# Residue replacements in a minibinder against a DUF5666 domain

An arginine projecting from a loop, close to a histidine, marked the site examined on the target, a DUF5666 domain-containing protein from Aurantimonadaceae. A helical minibinder of 90 residues lay across this loop and the neighbouring strands. All structures and binding outcomes described here were computed, and none was measured experimentally.

Target sequence: MVAAAVLASASSALAVTVHNRDDVTRQVTFDKGAEEVMHPLEAGASVTESCPTRCAVRVAGRGHDFLAQDGDRLAIEGMVVVRDTDT

Starting binder sequence: QPSAASLAEQREFIKESEKEIEELEKELEEFEKEVKRNGSVDEEKAEYFLKKIMELNNALDNFERKYGVPAPGFASVRKLQRMLLRILKQ

The loop arginine, target Arg62, formed salt bridges with Asp61 and Glu64 of the binder's second helix, which also covered target Phe66 and Leu67. The third helix extended from target Gly63 and His64, past Asp65, to Asp31 and Arg54. Each round made replacements in the working design, meaning the best binder up to that point.

## Leucine 50 to glutamine and arginine 82 to tryptophan

Leu50, in the second helix, rested against target Arg54 and Leu67, while Arg82, in the third, paired with target Asp31 and Glu36. The binder with both replacements was predicted to be a far weaker hit than the working design. No reliable pose emerged. A polar amide may have suited target Leu67 poorly, although the tryptophan could also have been responsible.

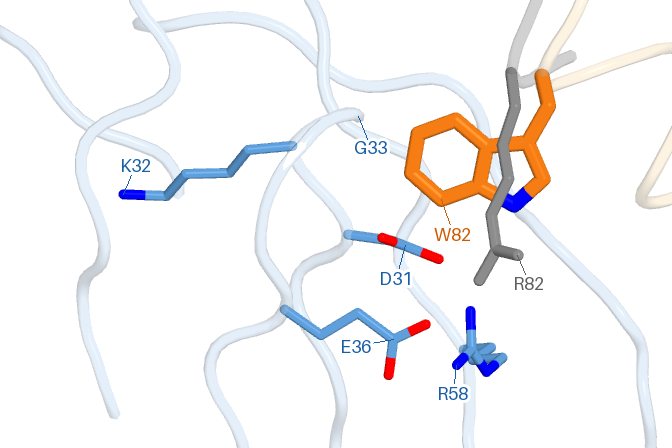
Arginine 82 to tryptophan, with the old side chain gray, the new one orange, and target Asp31, Lys32, Gly33, Glu36 and Arg58 blue. Each close-up shows one of several predicted models, with close polar atoms joined by dashes; only those that persist from model to model count as bonds in the text.

## Aspartate 61 to glutamine and arginine 82 to lysine

Asp61 bridged to target Arg62 and touched His64, and Arg82 engaged the target's acidic pair. The replacements greatly destabilized the modelled complex, leaving its arrangement uncertain. Since lysine retained a positive charge, neutralizing Asp61 seemed the likelier cause.

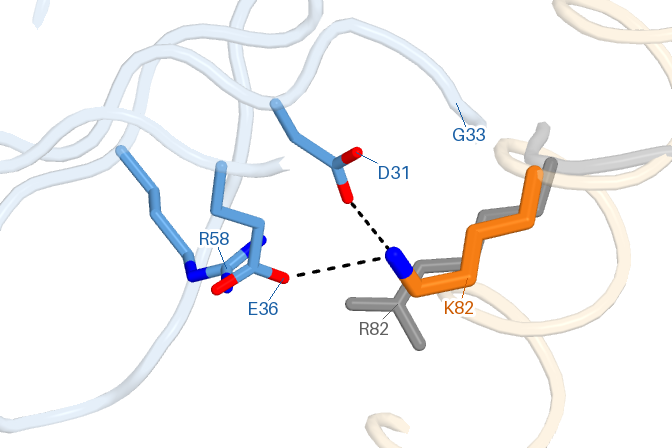
Arginine 82 to lysine, near target Asp31, Glu36 and Arg58.

## Arginine 65 to phenylalanine and phenylalanine 74 to lysine

Arg65, in the second helix, lay near the similarly charged target Arg62; Phe74, in the third, covered target Gly63 and His64. In the model, this variant appeared worse at binding. Phe65 settled against target Arg62, Lys74 only grazed Gly63, and binder Asn57 moved its hydrogen bond from the backbone of target Asp65 to that of Gly63. Losing the ring at 74 possibly outweighed any relief of repulsion.

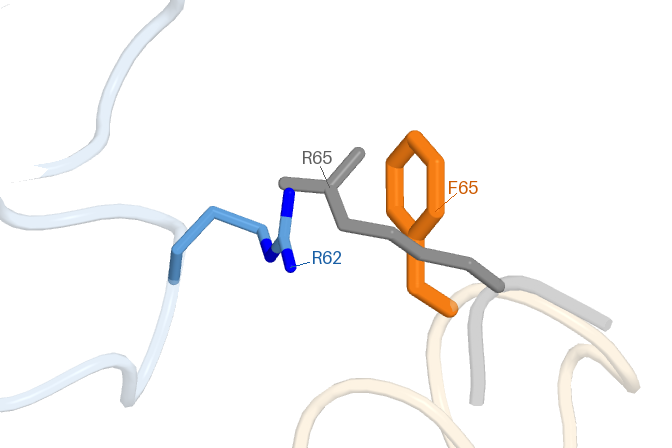
Arginine 65 to phenylalanine beside target Arg62, with the old binder superimposed on the new pose.

## Glutamate 47 to proline and arginine 65 to glutamate

Glu47, in the second helix, formed a salt bridge with target Arg54, and Arg65 faced target Arg62. Relative to the working design, the variant was expected to bind far worse, and it could not be placed confidently. Proline removed a charge and may have distorted the helix, but its effect was not isolated.

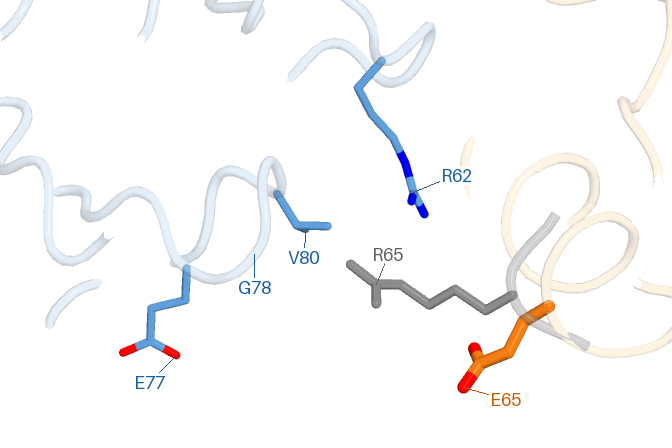
Arginine 65 to glutamate, near target Arg62, Glu77, Gly78 and Val80.

## Leucine 50 to valine

Leu50, lying against target Arg54 and Leu67, was replaced alone. Predicted binding improved, and Val50 entered the working design. Valine touched the same residues, so the contacts did not explain the gain; a smaller hydrophobic group may simply have fitted more easily.

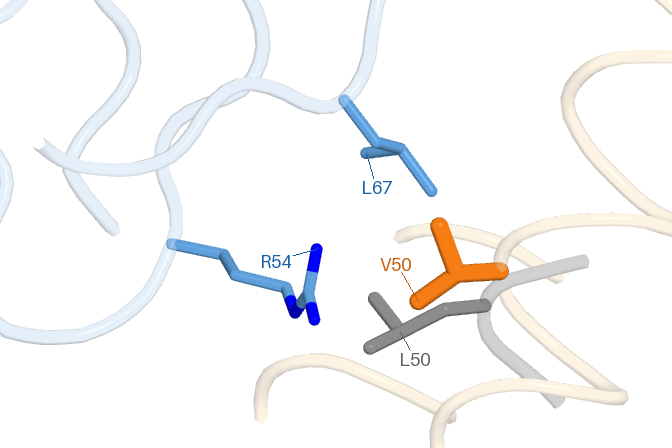
Leucine 50 to valine, beside target Arg54 and Leu67.

## Aspartate 61 to histidine and leucine 88 to tyrosine

Asp61 paired with target Arg62, whereas Leu88, late in the third helix, only brushed target Arg54. The resulting binder was a far weaker predicted hit, without a dependable pose. As in the second round, losing the carboxylate opposite target Arg62 was a plausible cause, though again not the only change.

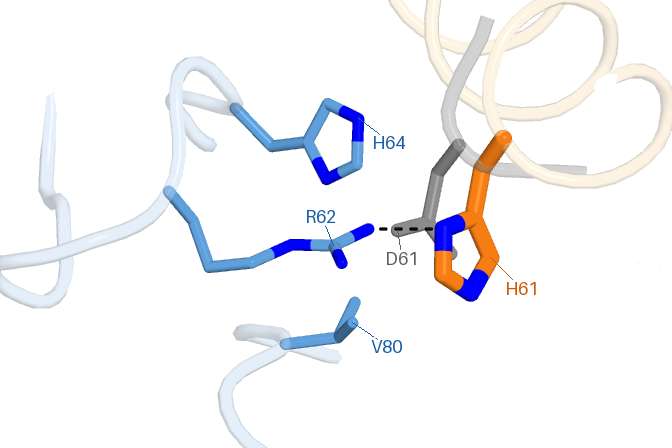
Aspartate 61 to histidine, near target Arg62, His64 and Val80.

## Glutamate 64 to aspartate and leucine 85 to glutamate

Glu64 supplied the other bridge to target Arg62, and Leu85, in the third helix, leaned on target Arg54. Together the replacements severely destabilized the computed complex, and no trustworthy contacts could be assigned. Aspartate may have been too short, or glutamate costly to bury near target Asp31.

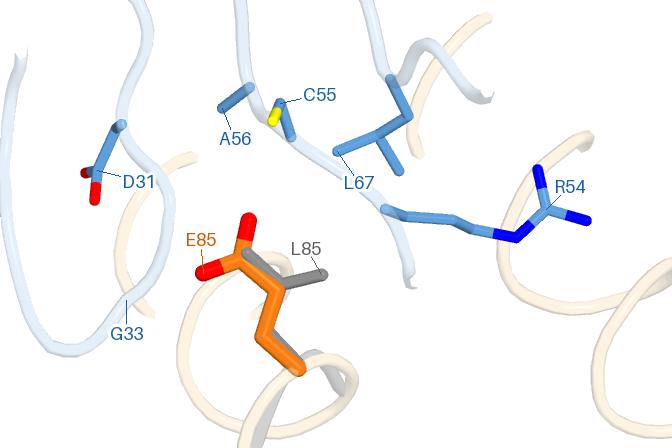
Leucine 85 to glutamate among target Asp31, Gly33, Arg54 and Cys55, with the variant superimposed on the earlier pose.

## Glutamine 81 to valine and lysine 89 to isoleucine

In the third helix, Gln81 hydrogen-bonded to target Asp65 and touched Leu67, while Lys89 scarcely reached target Lys32 and Ala34. In the model, the pair appeared to make a better binder, and both were carried forward. Val81 made only light contact, but Ile89 lay against target Gly33, Ala34 and Thr53. Binder Leu85 and Leu88 also gained packing against target Asp31 and Arg54, respectively, suggesting that the end of the helix sat more closely.

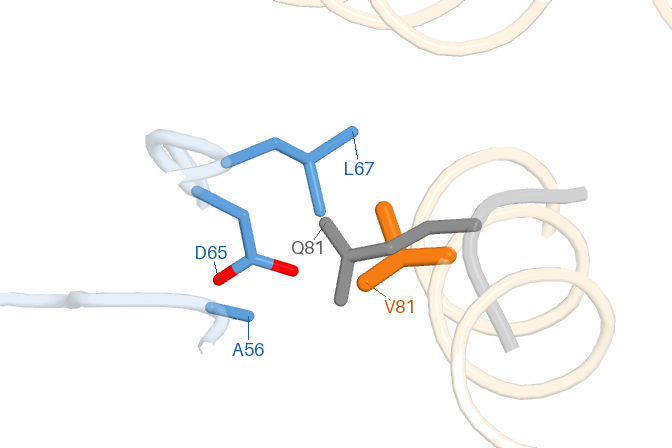
Glutamine 81 to valine, near target Ala56, Asp65 and Leu67.

## Valine 50 to phenylalanine and phenylalanine 74 to tyrosine

Val50 contacted target Arg54 and Leu67, and Phe74 covered target Gly63 and His64. Relative to the working design, the variant was predicted to bind worse. Both new rings kept these partners, but binder Leu85 lost its packing with target Cys55, as did Leu88 with target Arg54. Bulk at 50 may have lifted the neighbouring helix.

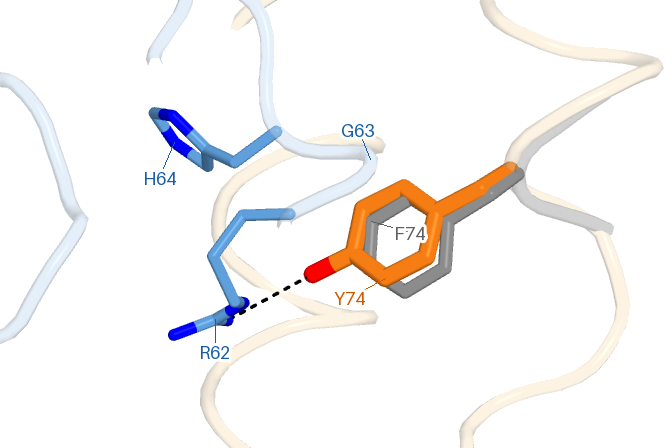
Phenylalanine 74 to tyrosine, beside target Arg62, Gly63 and His64.

## Phenylalanine 74 to lysine and arginine 78 to serine

Phe74 rested on the target loop. One turn along, Arg78 bridged to target Asp65, hydrogen-bonded to the Gly63 backbone and lay against Arg58. Computed binding was greatly weakened. Lys74 touched target Gly63 but brought positive charge near Arg62, and Ser78 hardly reached target Asp65. Both repulsion and lost polar contacts probably contributed.

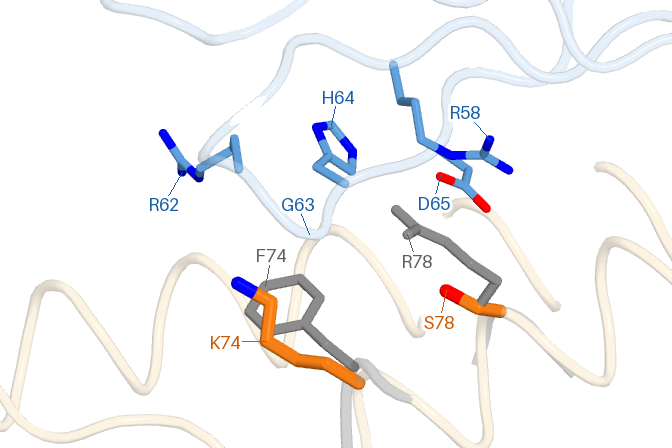
Arginine 78 to serine and phenylalanine 74 to lysine, with target Arg58, Arg62, Gly63, His64 and Asp65.

## Arginine 65 to glutamate and leucine 88 to threonine

Arg65 stood near target Arg62, and Leu88 now rested on target Arg54. This binder was modelled as a much weaker hit. Glu65 found no stable partner despite its complementary charge, and Thr88 only skimmed target Thr53 and Arg54. Target Arg54 switched from binder Glu47 to Glu43, while target His64 lost its hydrogen bond with binder Asn58. Either replacement could have shifted the interface.

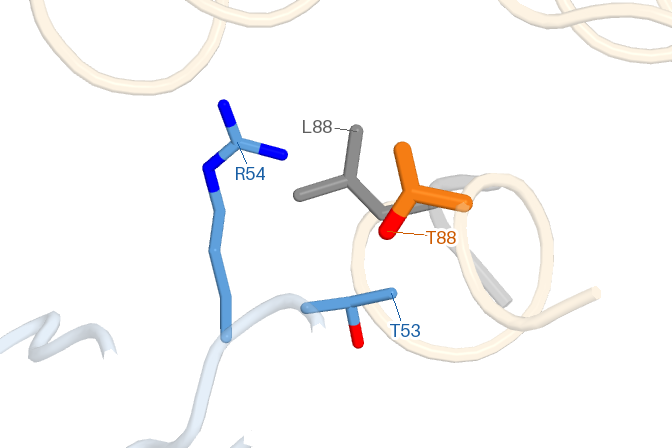
Leucine 88 to threonine, beside target Thr53 and Arg54.

## Arginine 82 to tyrosine

Arg82 bridged to target Asp31 and Glu36, close to target Arg58. Its replacement left the predicted stability of the complex about unchanged and was not retained. Tyr82 made only marginal contact with these residues, while binder Val81 gained packing against target Leu67. The bridges thus seemed dispensable, perhaps because repulsion from target Arg58 had offset them.

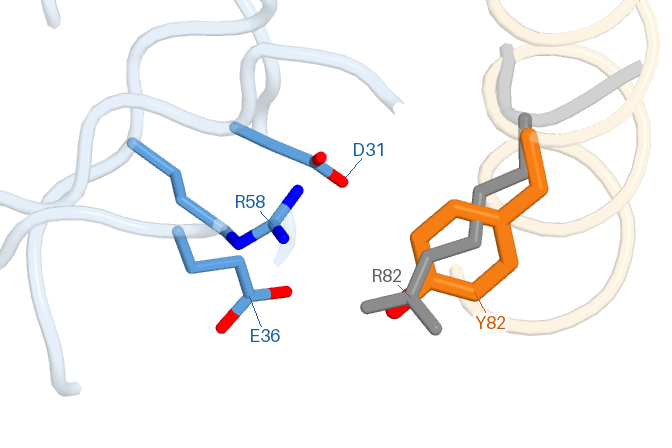
Arginine 82 to tyrosine, near target Asp31, Glu36 and Arg58.

## Phenylalanine 74 to leucine and leucine 85 to phenylalanine

Phe74 spanned target Gly63 and His64, and Leu85 sat among target Asp31, Gly33, Arg54 and Cys55. In the model, the exchange appeared to leave a far poorer binder. Leu74 kept only target Gly63, Phe85 shifted toward target Ala56 and Leu67, and binder Glu64 lost its bridge to target Arg62. Shape apparently mattered here as well as hydrophobicity.

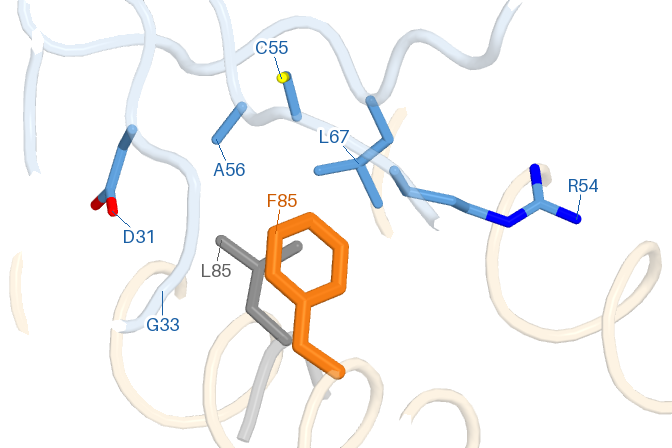
Leucine 85 to phenylalanine, among target Arg54, Cys55, Ala56 and Leu67.

## Valine 50 to leucine and arginine 78 to leucine

Val50 touched target Arg54 and Leu67, and Arg78 held target Asp65 and the Gly63 backbone. Against the working design, the variant was expected to bind far worse, and its pose was unresolved. Leu50 reversed an earlier gain, and the inability of Leu78 to make arginine's polar contacts probably added to the loss.

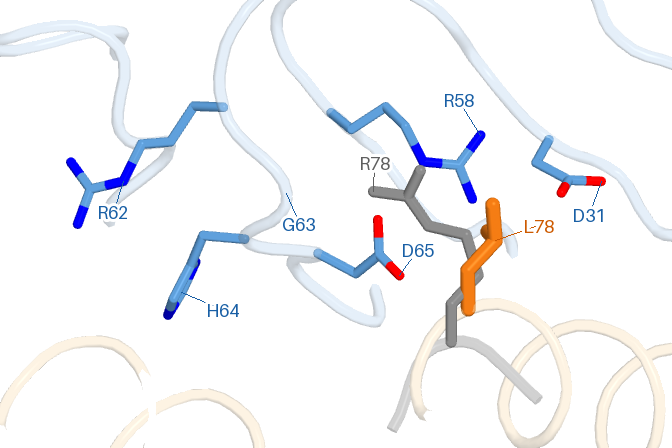
Arginine 78 to leucine, near target Arg58, Gly63 and Asp65.

## Asparagine 57 to tyrosine

Asn57, in the second helix, lay against target His64 and Asp65 and hydrogen-bonded to the latter's backbone. Predicted binding weakened. Tyr57 still bonded to target Asp65, but no longer to its backbone, and target His64 exchanged its hydrogen bond with binder Asn58 for one with Asp61. The compact amide seemed to suit this network better.

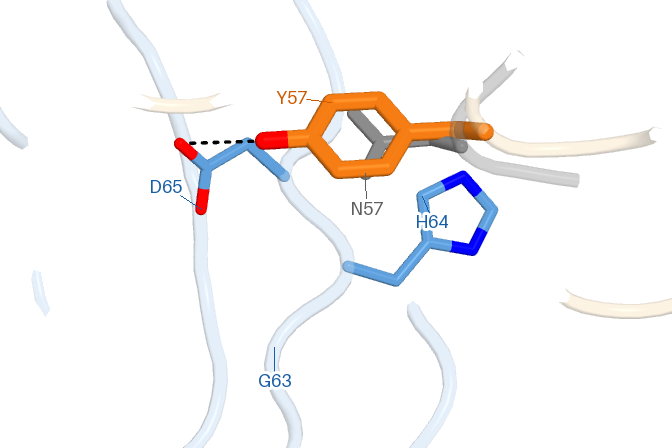
Asparagine 57 to tyrosine, beside target Gly63, His64 and Asp65.

## Lysine 66 to arginine

Lys66, in the second helix, had no persistent contact with the target. The arginine variant was predicted to be a comparable hit and was not adopted. Arg66 likewise found no partner, consistent with a conservative change outside the interface.

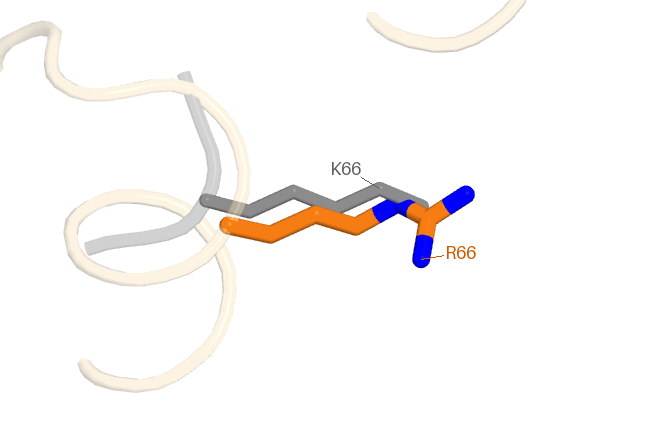
Lysine 66 to arginine, with no target residue near enough to show.

## Alanine 4 to proline and methionine 54 to glutamine

Ala4, in the first helix, made no lasting target contact, whereas Met54, in the second, covered target Phe66 and Leu67. The replacements stabilized the modelled complex, and both joined the working design. Pro4 remained uninvolved. Gln54 still touched target Phe66 and added hydrogen bonds to the backbone of Asp65 and Leu67, while binder Val81 settled onto target Leu67. Satisfying these backbone groups was the likelier source of the gain, although the proline was not tested separately.

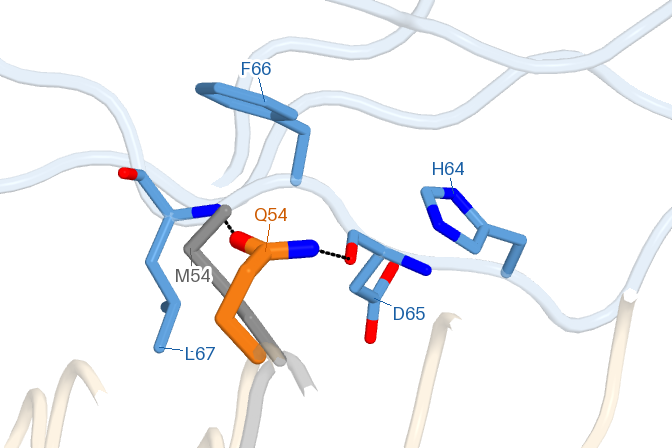
Methionine 54 to glutamine, alongside target His64, Asp65, Phe66 and Leu67.

## Glutamate 47 to tryptophan and isoleucine 89 to aspartate

Glu47 paired with target Arg54, and Ile89 lay on target Gly33 and Ala34. In the model, the variant appeared worse at binding. Trp47 merely brushed target Arg54, as Asp89 did target Thr53, so the loss plausibly reflected both the missing salt bridge and reduced packing.

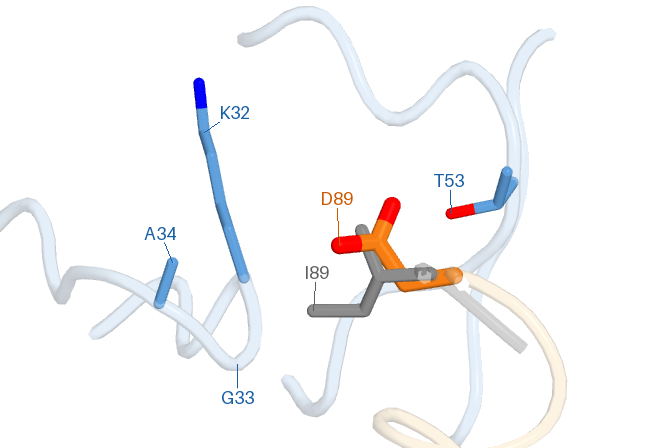
Isoleucine 89 to aspartate, near target Lys32, Gly33, Ala34 and Thr53.

## The final design and the preferences of the site

The best design came from the seventeenth round and combined alanine 4 to proline, leucine 50 to valine, methionine 54 to glutamine, glutamine 81 to valine and lysine 89 to isoleucine. It was predicted to bind far better than the starting binder, with a confidently modelled interface.

Final binder sequence: QPSPASLAEQREFIKESEKEIEELEKELEEFEKEVKRNGSVDEEKAEYFVKKIQELNNALDNFERKYGVPAPGFASVRKLVRMLLRILIQ

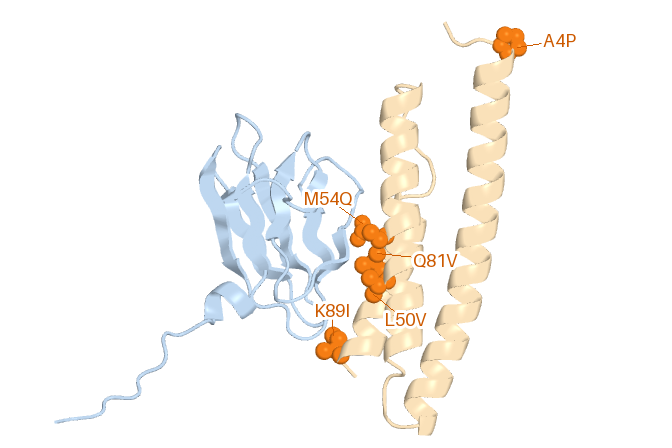
The final complex, with the target pale blue, the binder pale orange and side chains differing from the start as orange spheres.

The predictions favored acidic binder residues opposite two target arginines: Asp61 and Glu64 for Arg62, and Glu47 for Arg54. Along the target backbone from Gly63 to Leu67, they favored hydrogen bonding by binder Gln54, Asn57 and Arg78, the last also pairing with target Asp65, with Phe74 covering the loop. Elsewhere they favored aliphatic packing, with valines at 50 and 81 beside target Leu67, leucines at 85 and 88 against target Arg54, and isoleucine at 89 on target Gly33 and Ala34.

Binder position 82 tolerated tyrosine, and 66 tolerated arginine. Most other replacements came in pairs, so their individual effects remained inferences. Within that limit, the predictions argued against removing the acids, placing aromatic rings at 50, 57 or 85, replacing Phe74 or Arg78, reversing the charge at 65, and introducing polar or acidic side chains at 85, 88 or 89.